# Editing a minibinder against a clan AA aspartic protease

The binder covers a surface made largely of β-strands, along with the N-terminus and nearby loops, on a clan AA aspartic protease from Planctomycetales. All structures and binding outcomes here come from computed models, and none has been measured.

Target sequence: MIGYVDEKLRALVPIRIASPGSYSFQPCWAWVDTAFNGTVVLPRSIAESLQLPMESSADAVLADGTIVAMETFRCQIEWLGGTYETQIVTNEGEYPLLGTMLLSGKCLTIDCVSRNVSIR

Starting binder, 90 residues: NPPNTLTLNVGPGATEEEAKRFHDAAIEIVFSFEYEDLSEEEMLKVAEELKEKYELSDAQLENLRALVRFLFELKEKGEPDDYEVKFNYN

Predicted structure:
């Protein structure tokens, strides 16, 4: 496991991302987000550069009754020796967010003094 | 027992941008090792290429070489996934 805390105090860990069915995985640093209870959120720029297939499957109902489509995408994530095909949403962040579904069964340590991250 | 641990020296006086480039180089070493089925000699050449790509110092290149040797030592021991890598910024 190789991870670090950057100058903005973000805990970064490595993942690999690919389009579904592709063997061409792109390395990427992901920002650990223990408040996010999914697998990953991808910056839109990354989803677009990999041309991830949109897999919109859910409508959200707003307070006024308006129905909006929630855009989701499908990708493959390699993480800690495992490969996950997963549905994700996008944001406008610099790094993918890594959520608690990928931390399940792991002990995460973030040391902001030494700037080291470990998972075991 | 604690996991096998290697400490990589980012270097005293590295800017945050230089440190980021070194971190990027280190992860490329790890992923090439895990997925490209290269020999140790070939991986040491990858480290030299990454020095150029990421504008690393000679000292940082030597740390990438230490990383390559460490990974191959673990593979020879049958423990290629039982390790931690830490960065030292002092």

The binder's first helix lies across target Tyr4, Pro14, Arg16, Pro27 and Trp29. Its second strand pairs backbone to backbone with target Met1 and continues past target Ile2 and Asn116. Each candidate is made from the best design so far and compared with it.

## A19R/H23Y/E84D/K86L

Would A19R/H23Y/E84D/K86L be predicted to mature affinity?

Yes, modelled affinity improves. Binder Tyr23 keeps the histidine's contacts with target Tyr4 and Trp29 and adds a backbone hydrogen bond to Trp29. On the strand, binder Asp84 trades contact with target Ser118 for a salt bridge to Arg120, while Leu86 still meets target Asn116. The new bonds may outweigh placing binder Arg19 near the like-charged target Arg115, though no edit is tested alone. All four carry forward.

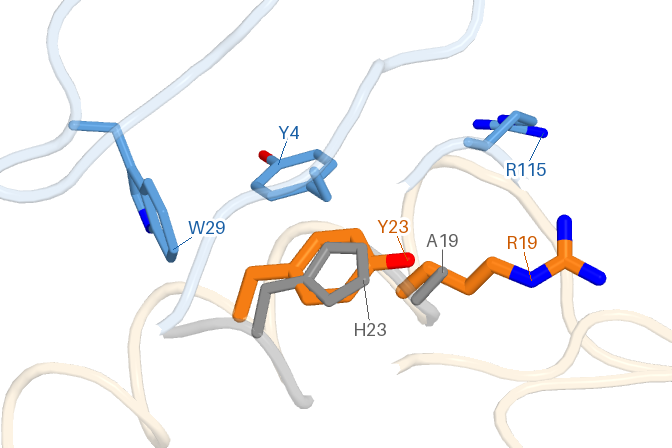
H23Y and A19R near target Tyr4, Trp29 and Arg115, with old side chains gray, new ones orange and target residues blue. In every panel, a dashed line is a polar contact in that particular model; the text counts only contacts that most of the models share.

## Y83F/F87I

Suppose Y83F/F87I were present. Would the binder be expected to bind more poorly?

Yes, much more poorly, with no reliable bound model. Binder Tyr83 bonds to target Met1 through its backbone, which phenylalanine could also do. Binder Phe87 rests against target Ile2 and Tyr4, so losing its ring is the likelier, though unproven, cause.

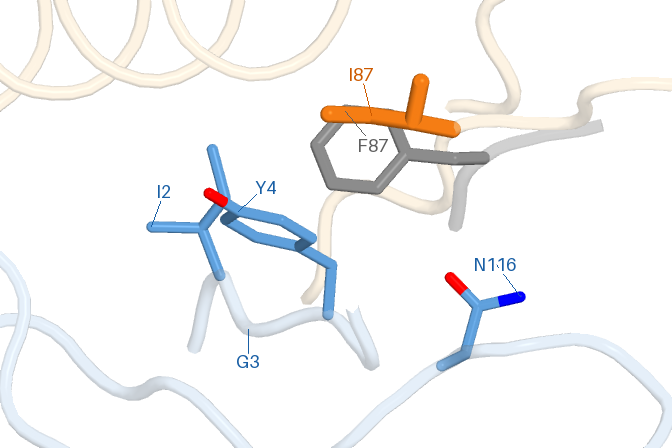
F87I, overlaid on the earlier pose, near target Ile2, Tyr4 and Asn116.

## E28P/E34F/Y35N/Y83I

Is predicted binding worse or better with E28P/E34F/Y35N/Y83I?

Far worse, and the binder cannot be placed with confidence. The edits remove binder Glu34's salt bridge to target Arg16 and the Tyr35 side chain that hydrogen-bonds to target Glu78. Proline may also distort the helix, so the blame cannot be divided.

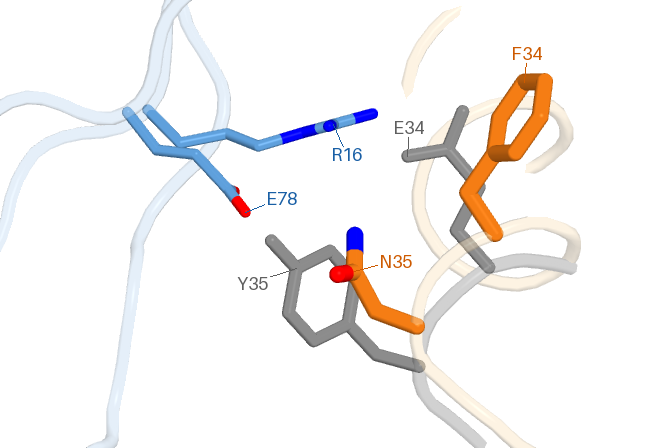
Y35N and E34F, overlaid on the earlier pose, near target Arg16 and Glu78.

## K20V/L86Y

Would you expect K20V/L86Y to help the binder engage the target?

No, it should hinder engagement. Binder Lys20 only grazes target Glu94 and Tyr95, and valine grazes Tyr4 instead. Binder Tyr86 meets target Asn116 as leucine does. These small shifts leave the decline unexplained.

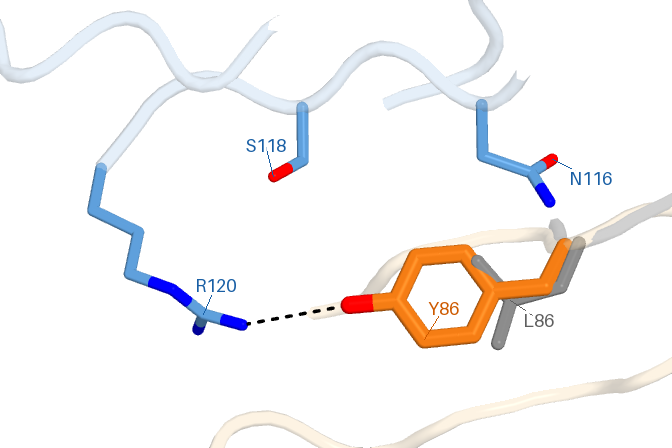
L86Y near target Asn116, Ser118 and Arg120.

## Y23D/F31N/Y35A/L86I

What is the predicted effect of Y23D/F31N/Y35A/L86I on binding?

Negative, and strongly so, with no convincing complex. The binder helix loses the aromatic rings that cover target Tyr4, Trp29, Arg16, Pro27 and Glu78. Small replacements probably cannot fill that space.

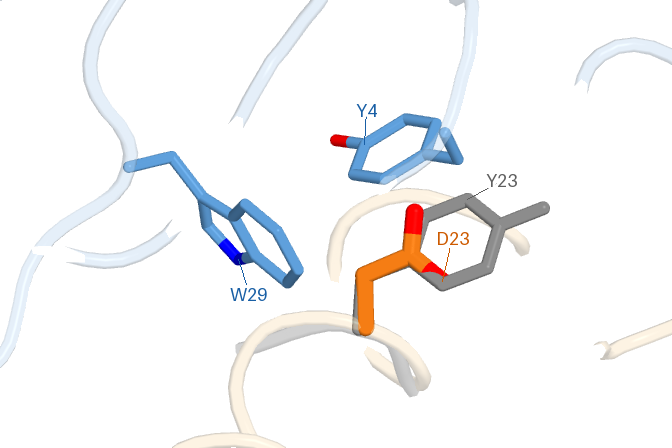
Y23D, overlaid on the earlier pose, near target Tyr4 and Trp29.

## F31Y/F87R

Would F31Y/F87R count as affinity-maturing in the model?

No, predicted affinity erodes sharply and the binder's position becomes uncertain. Binder residue 31 gains a hydroxyl near target Arg16, Phe25 and Pro27. Perhaps more damaging, arginine at binder position 87 puts a charge where a nonpolar ring meets target Ile2 and Tyr4.

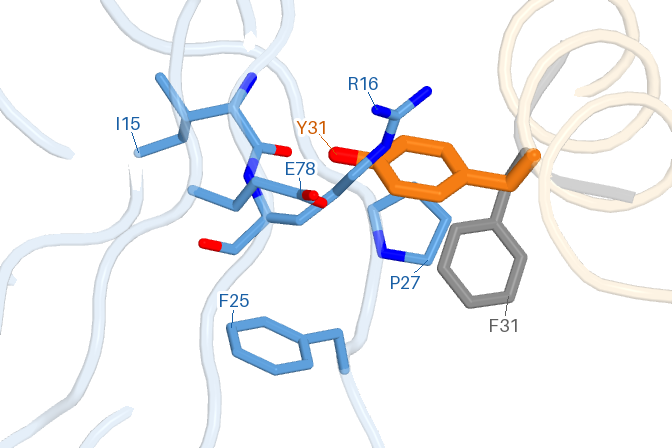
F31Y, overlaid on the earlier pose, near target Arg16, Phe25 and Pro27.

## V30E/F31L

With V30E/F31L, would this become a poorer binder in the prediction?

No, a better one. Binder Val30 only brushes target Arg16, whereas the longer glutamate reaches target Ile2. Binder Leu31 gives up target Phe25 but keeps Arg16 and Pro27, so a ring appears unnecessary here. Either edit could account for the gain, and both join the best design so far.

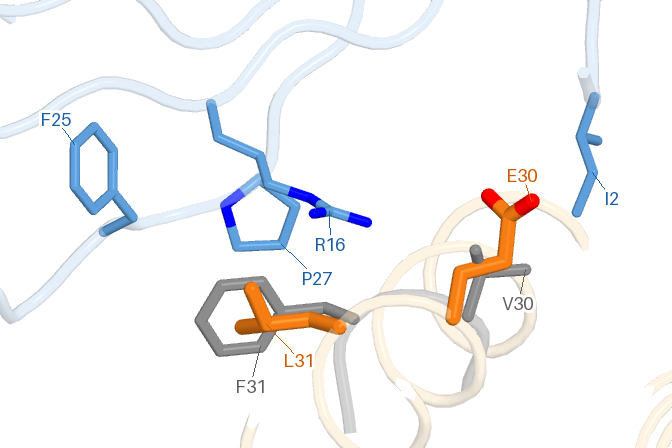
F31L and V30E near target Ile2, Arg16, Phe25 and Pro27.

## N9S/R19I/Y23H/D37N

Is modelled binding worse or better with N9S/R19I/Y23H/D37N?

Much worse. Binder positions 9 and 37 have no lasting target contact before or after, and Ile19 removes a like-charge pairing with target Arg115. Binder His23 still meets target Tyr4 and Trp29, although binder Phe87 loses Tyr4. The contacts hardly explain so large a drop.

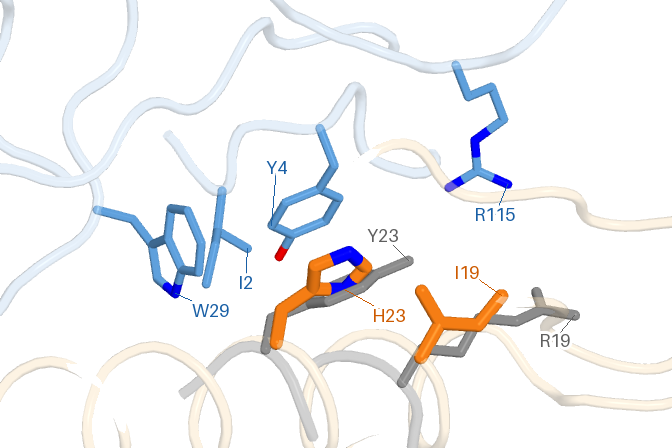
Y23H and R19I near target Tyr4, Trp29 and Arg115.

## I27W

Should I27W be expected to help the binder engage the target?

No, it should hinder engagement greatly. Binder Ile27 nestles among target Pro14, Pro27, Cys28 and Trp29. Tryptophan loses Cys28, and other contacts disappear too: binder Tyr23 with target Trp29, Glu34 with target Arg16, and Phe87 with target Tyr4. Although binder Tyr35 gains a hydrogen bond to Arg16, the bulky ring seems to unsettle the fit.

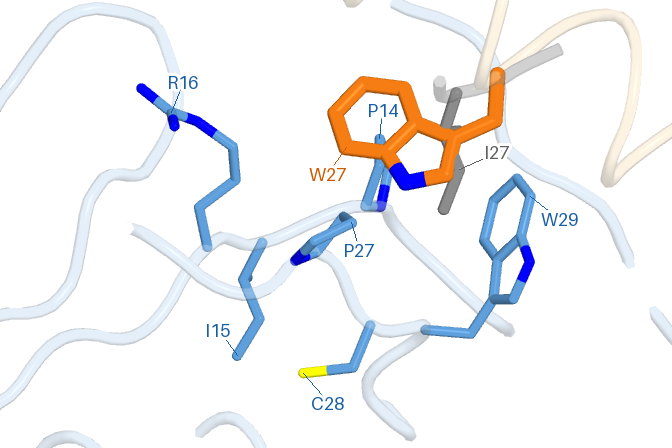
I27W near target Pro14, Pro27, Cys28 and Trp29.

## E28Q/L31I/E34D/F87Y

What is the computed effect of E28Q/L31I/E34D/F87Y on binding?

Negative, severely, and no dependable placement emerges. Each swap is chemically mild, but binder Asp34 may be too short to reach target Arg16, Ile31 branches differently beside target Pro27, and Tyr87 brings a hydroxyl toward target Ile2 and Tyr4. Any of these could contribute.

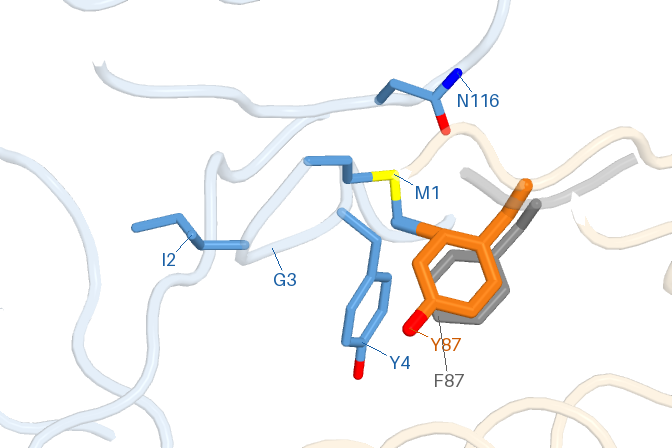
F87Y near target Ile2, Tyr4 and Asn116.

## I27W/Y89W

Would I27W/Y89W be predicted to mature affinity?

No, it erodes modelled affinity badly. Binder Trp27 keeps the isoleucine's partners and adds target Ile15, yet binder Phe87 again loses target Tyr4. Binder Trp89 also drops the tyrosine's contact with target Arg115. Touching more residues at position 27 evidently does not ensure a better overall fit.

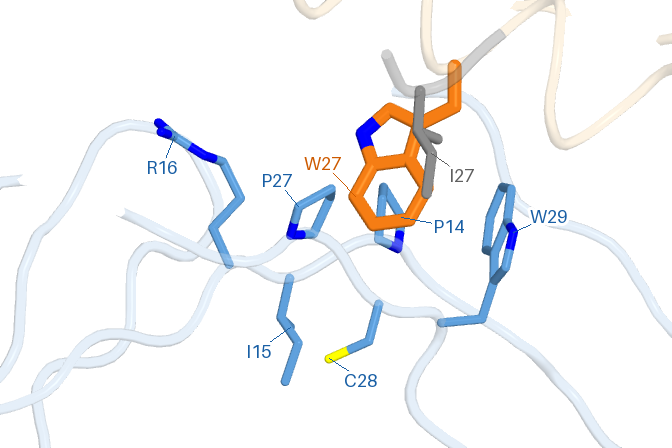
I27W near target Pro14, Ile15, Pro27, Cys28 and Trp29.

## E16P/I27D/Y83F/L86R

Suppose E16P/I27D/Y83F/L86R were present. Would predicted binding be poorer?

Yes, far poorer, without a trustworthy complex. Proline removes binder Glu16's salt bridge to target Arg115, and binder Asp27 brings charge to the nonpolar patch around target Pro14 and Trp29. Both are plausible causes, but the strand edits cannot be excluded.

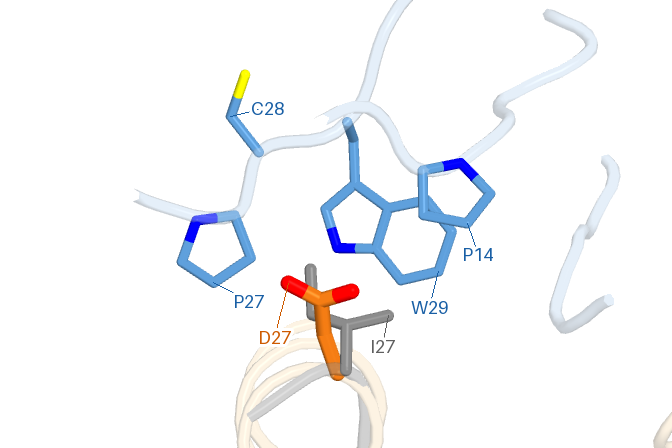
I27D, overlaid on the earlier pose, near target Pro14, Pro27, Cys28 and Trp29.

## F87Y/Y89L

Is binding expected to be worse or better with F87Y/Y89L?

Far worse, and the model settles on no clear arrangement. Binder residue 89 loses the ring that lies against target Arg115. The Tyr87 hydroxyl may again suit the site by target Ile2 and Tyr4 poorly, though it is not tested alone.

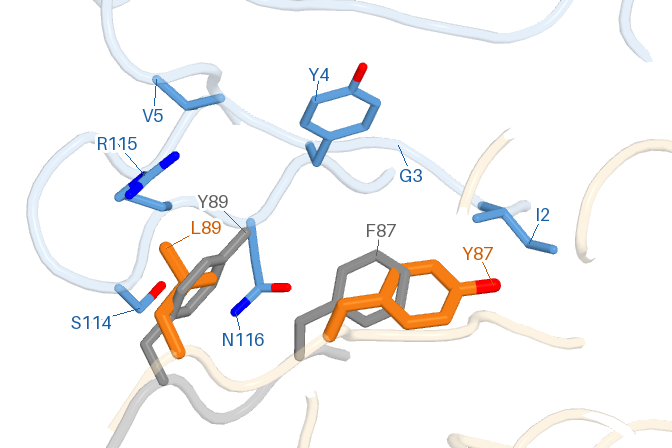
F87Y and Y89L, overlaid on the earlier pose, near target Ile2, Tyr4, Arg115 and Asn116.

## I27E

Would you expect I27E to help the binder engage the target?

No, it should seriously hinder engagement, and no credible bound model results. Burying a carboxylate against target Pro14, Pro27 and Trp29 probably strips away its water without offering a charged partner. Together with I27W, this suggests the site wants a compact nonpolar residue.

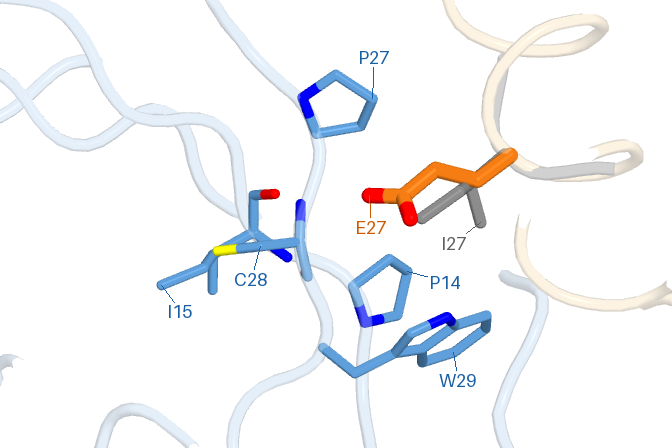
I27E, overlaid on the earlier pose, near target Pro14, Pro27, Cys28 and Trp29.

## E16W

How does E16W affect predicted binding?

Positively. Binder Glu16 forms a salt bridge with target Arg115 but sits near the like-charged target Glu7. Tryptophan spreads across target Tyr4, Asp6, Glu7 and Arg115, and binder Lys20 gains a salt bridge to Asp6. Broader coverage and less repulsion probably repay the lost ion pair. This candidate becomes the best design so far.

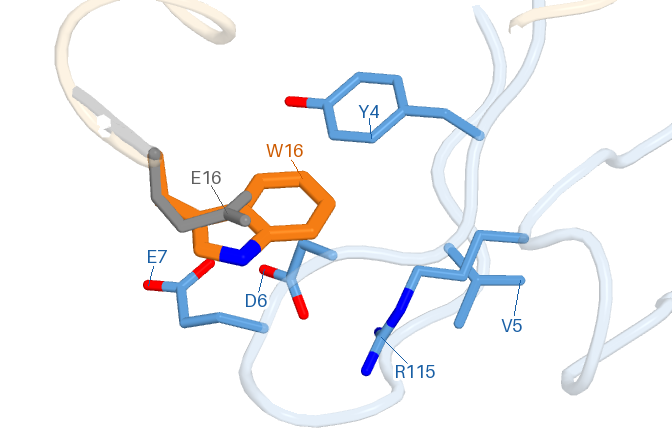
E16W near target Tyr4, Asp6, Glu7 and Arg115.

## Y23R

Would the model rate Y23R as affinity-maturing?

No, computed affinity falls steeply and the binder finds no reliable position. Binder Tyr23 lies against target Tyr4 and Trp29, and a flexible, charged arginine apparently cannot replace its ring.

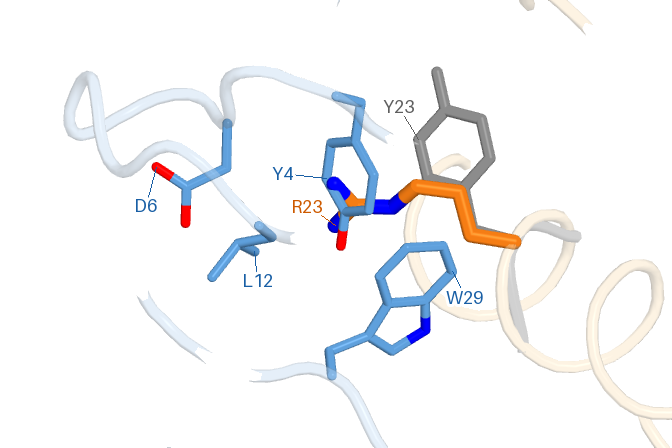
Y23R, overlaid on the earlier pose, near target Tyr4 and Trp29.

## W16E/Y23F

With W16E/Y23F, would this be a poorer binder in the prediction?

Yes, a far poorer one, with no well-defined complex. Binder position 16 gives up its broad contact around target Tyr4 and Asp6. However, the design before E16W docks with that same glutamate and differs from this candidate only at position 23. The tyrosine hydroxyl therefore seems to matter, though the contacts do not show why.

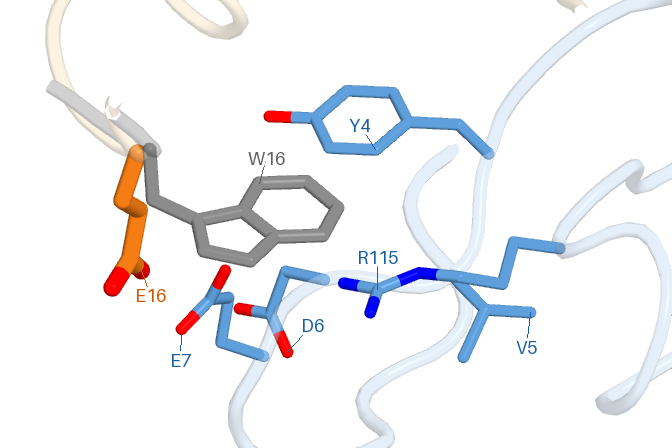
W16E near target Tyr4, Asp6, Glu7 and Arg115.

## What this target wants from a binder

The best design overall carries E16W/A19R/H23Y/V30E/F31L/E84D/K86L. Its interface is modelled with confidence, and its predicted binding is far better than the starting design's.

Final sequence: NPPNTLTLNVGPGATWEERKRFYDAAIEIELSFEYEDLSEEEMLKVAEELKEKYELSDAQLENLRALVRFLFELKEKGEPDDYDVLFNYN

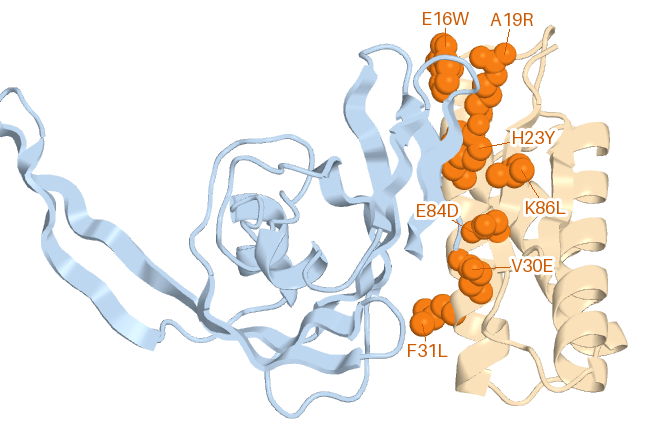
The final complex, with the target pale blue, the binder pale orange and side chains that differ from the start as orange spheres.

On the binder's helix, the predictions favor tryptophan at 16 over target Tyr4 and Glu7, tyrosine at 23 against target Tyr4 and Trp29, and compact, nonpolar isoleucine at 27 by target Pro14 and Pro27. These positions have the clearest evidence. Glu30 and Leu31 are favored as a pair, while binder Lys20, Glu34 and Tyr35 supply polar links to target Asp6, Arg16 and Glu78, respectively.

On the strand, the predictions favor keeping the backbone pairing of binder residues 83 and 85 with target Met1, Asp84 near target Arg120, Phe87 against target Ile2 and Tyr4, and Tyr89 by target Arg115. Every candidate that replaces Phe87 fares far worse, although each carries other edits too.

The models argue against negative charge or extra bulk at binder position 27, against replacing Tyr23 even with phenylalanine, and against removing several of the helix's aromatic contacts at once.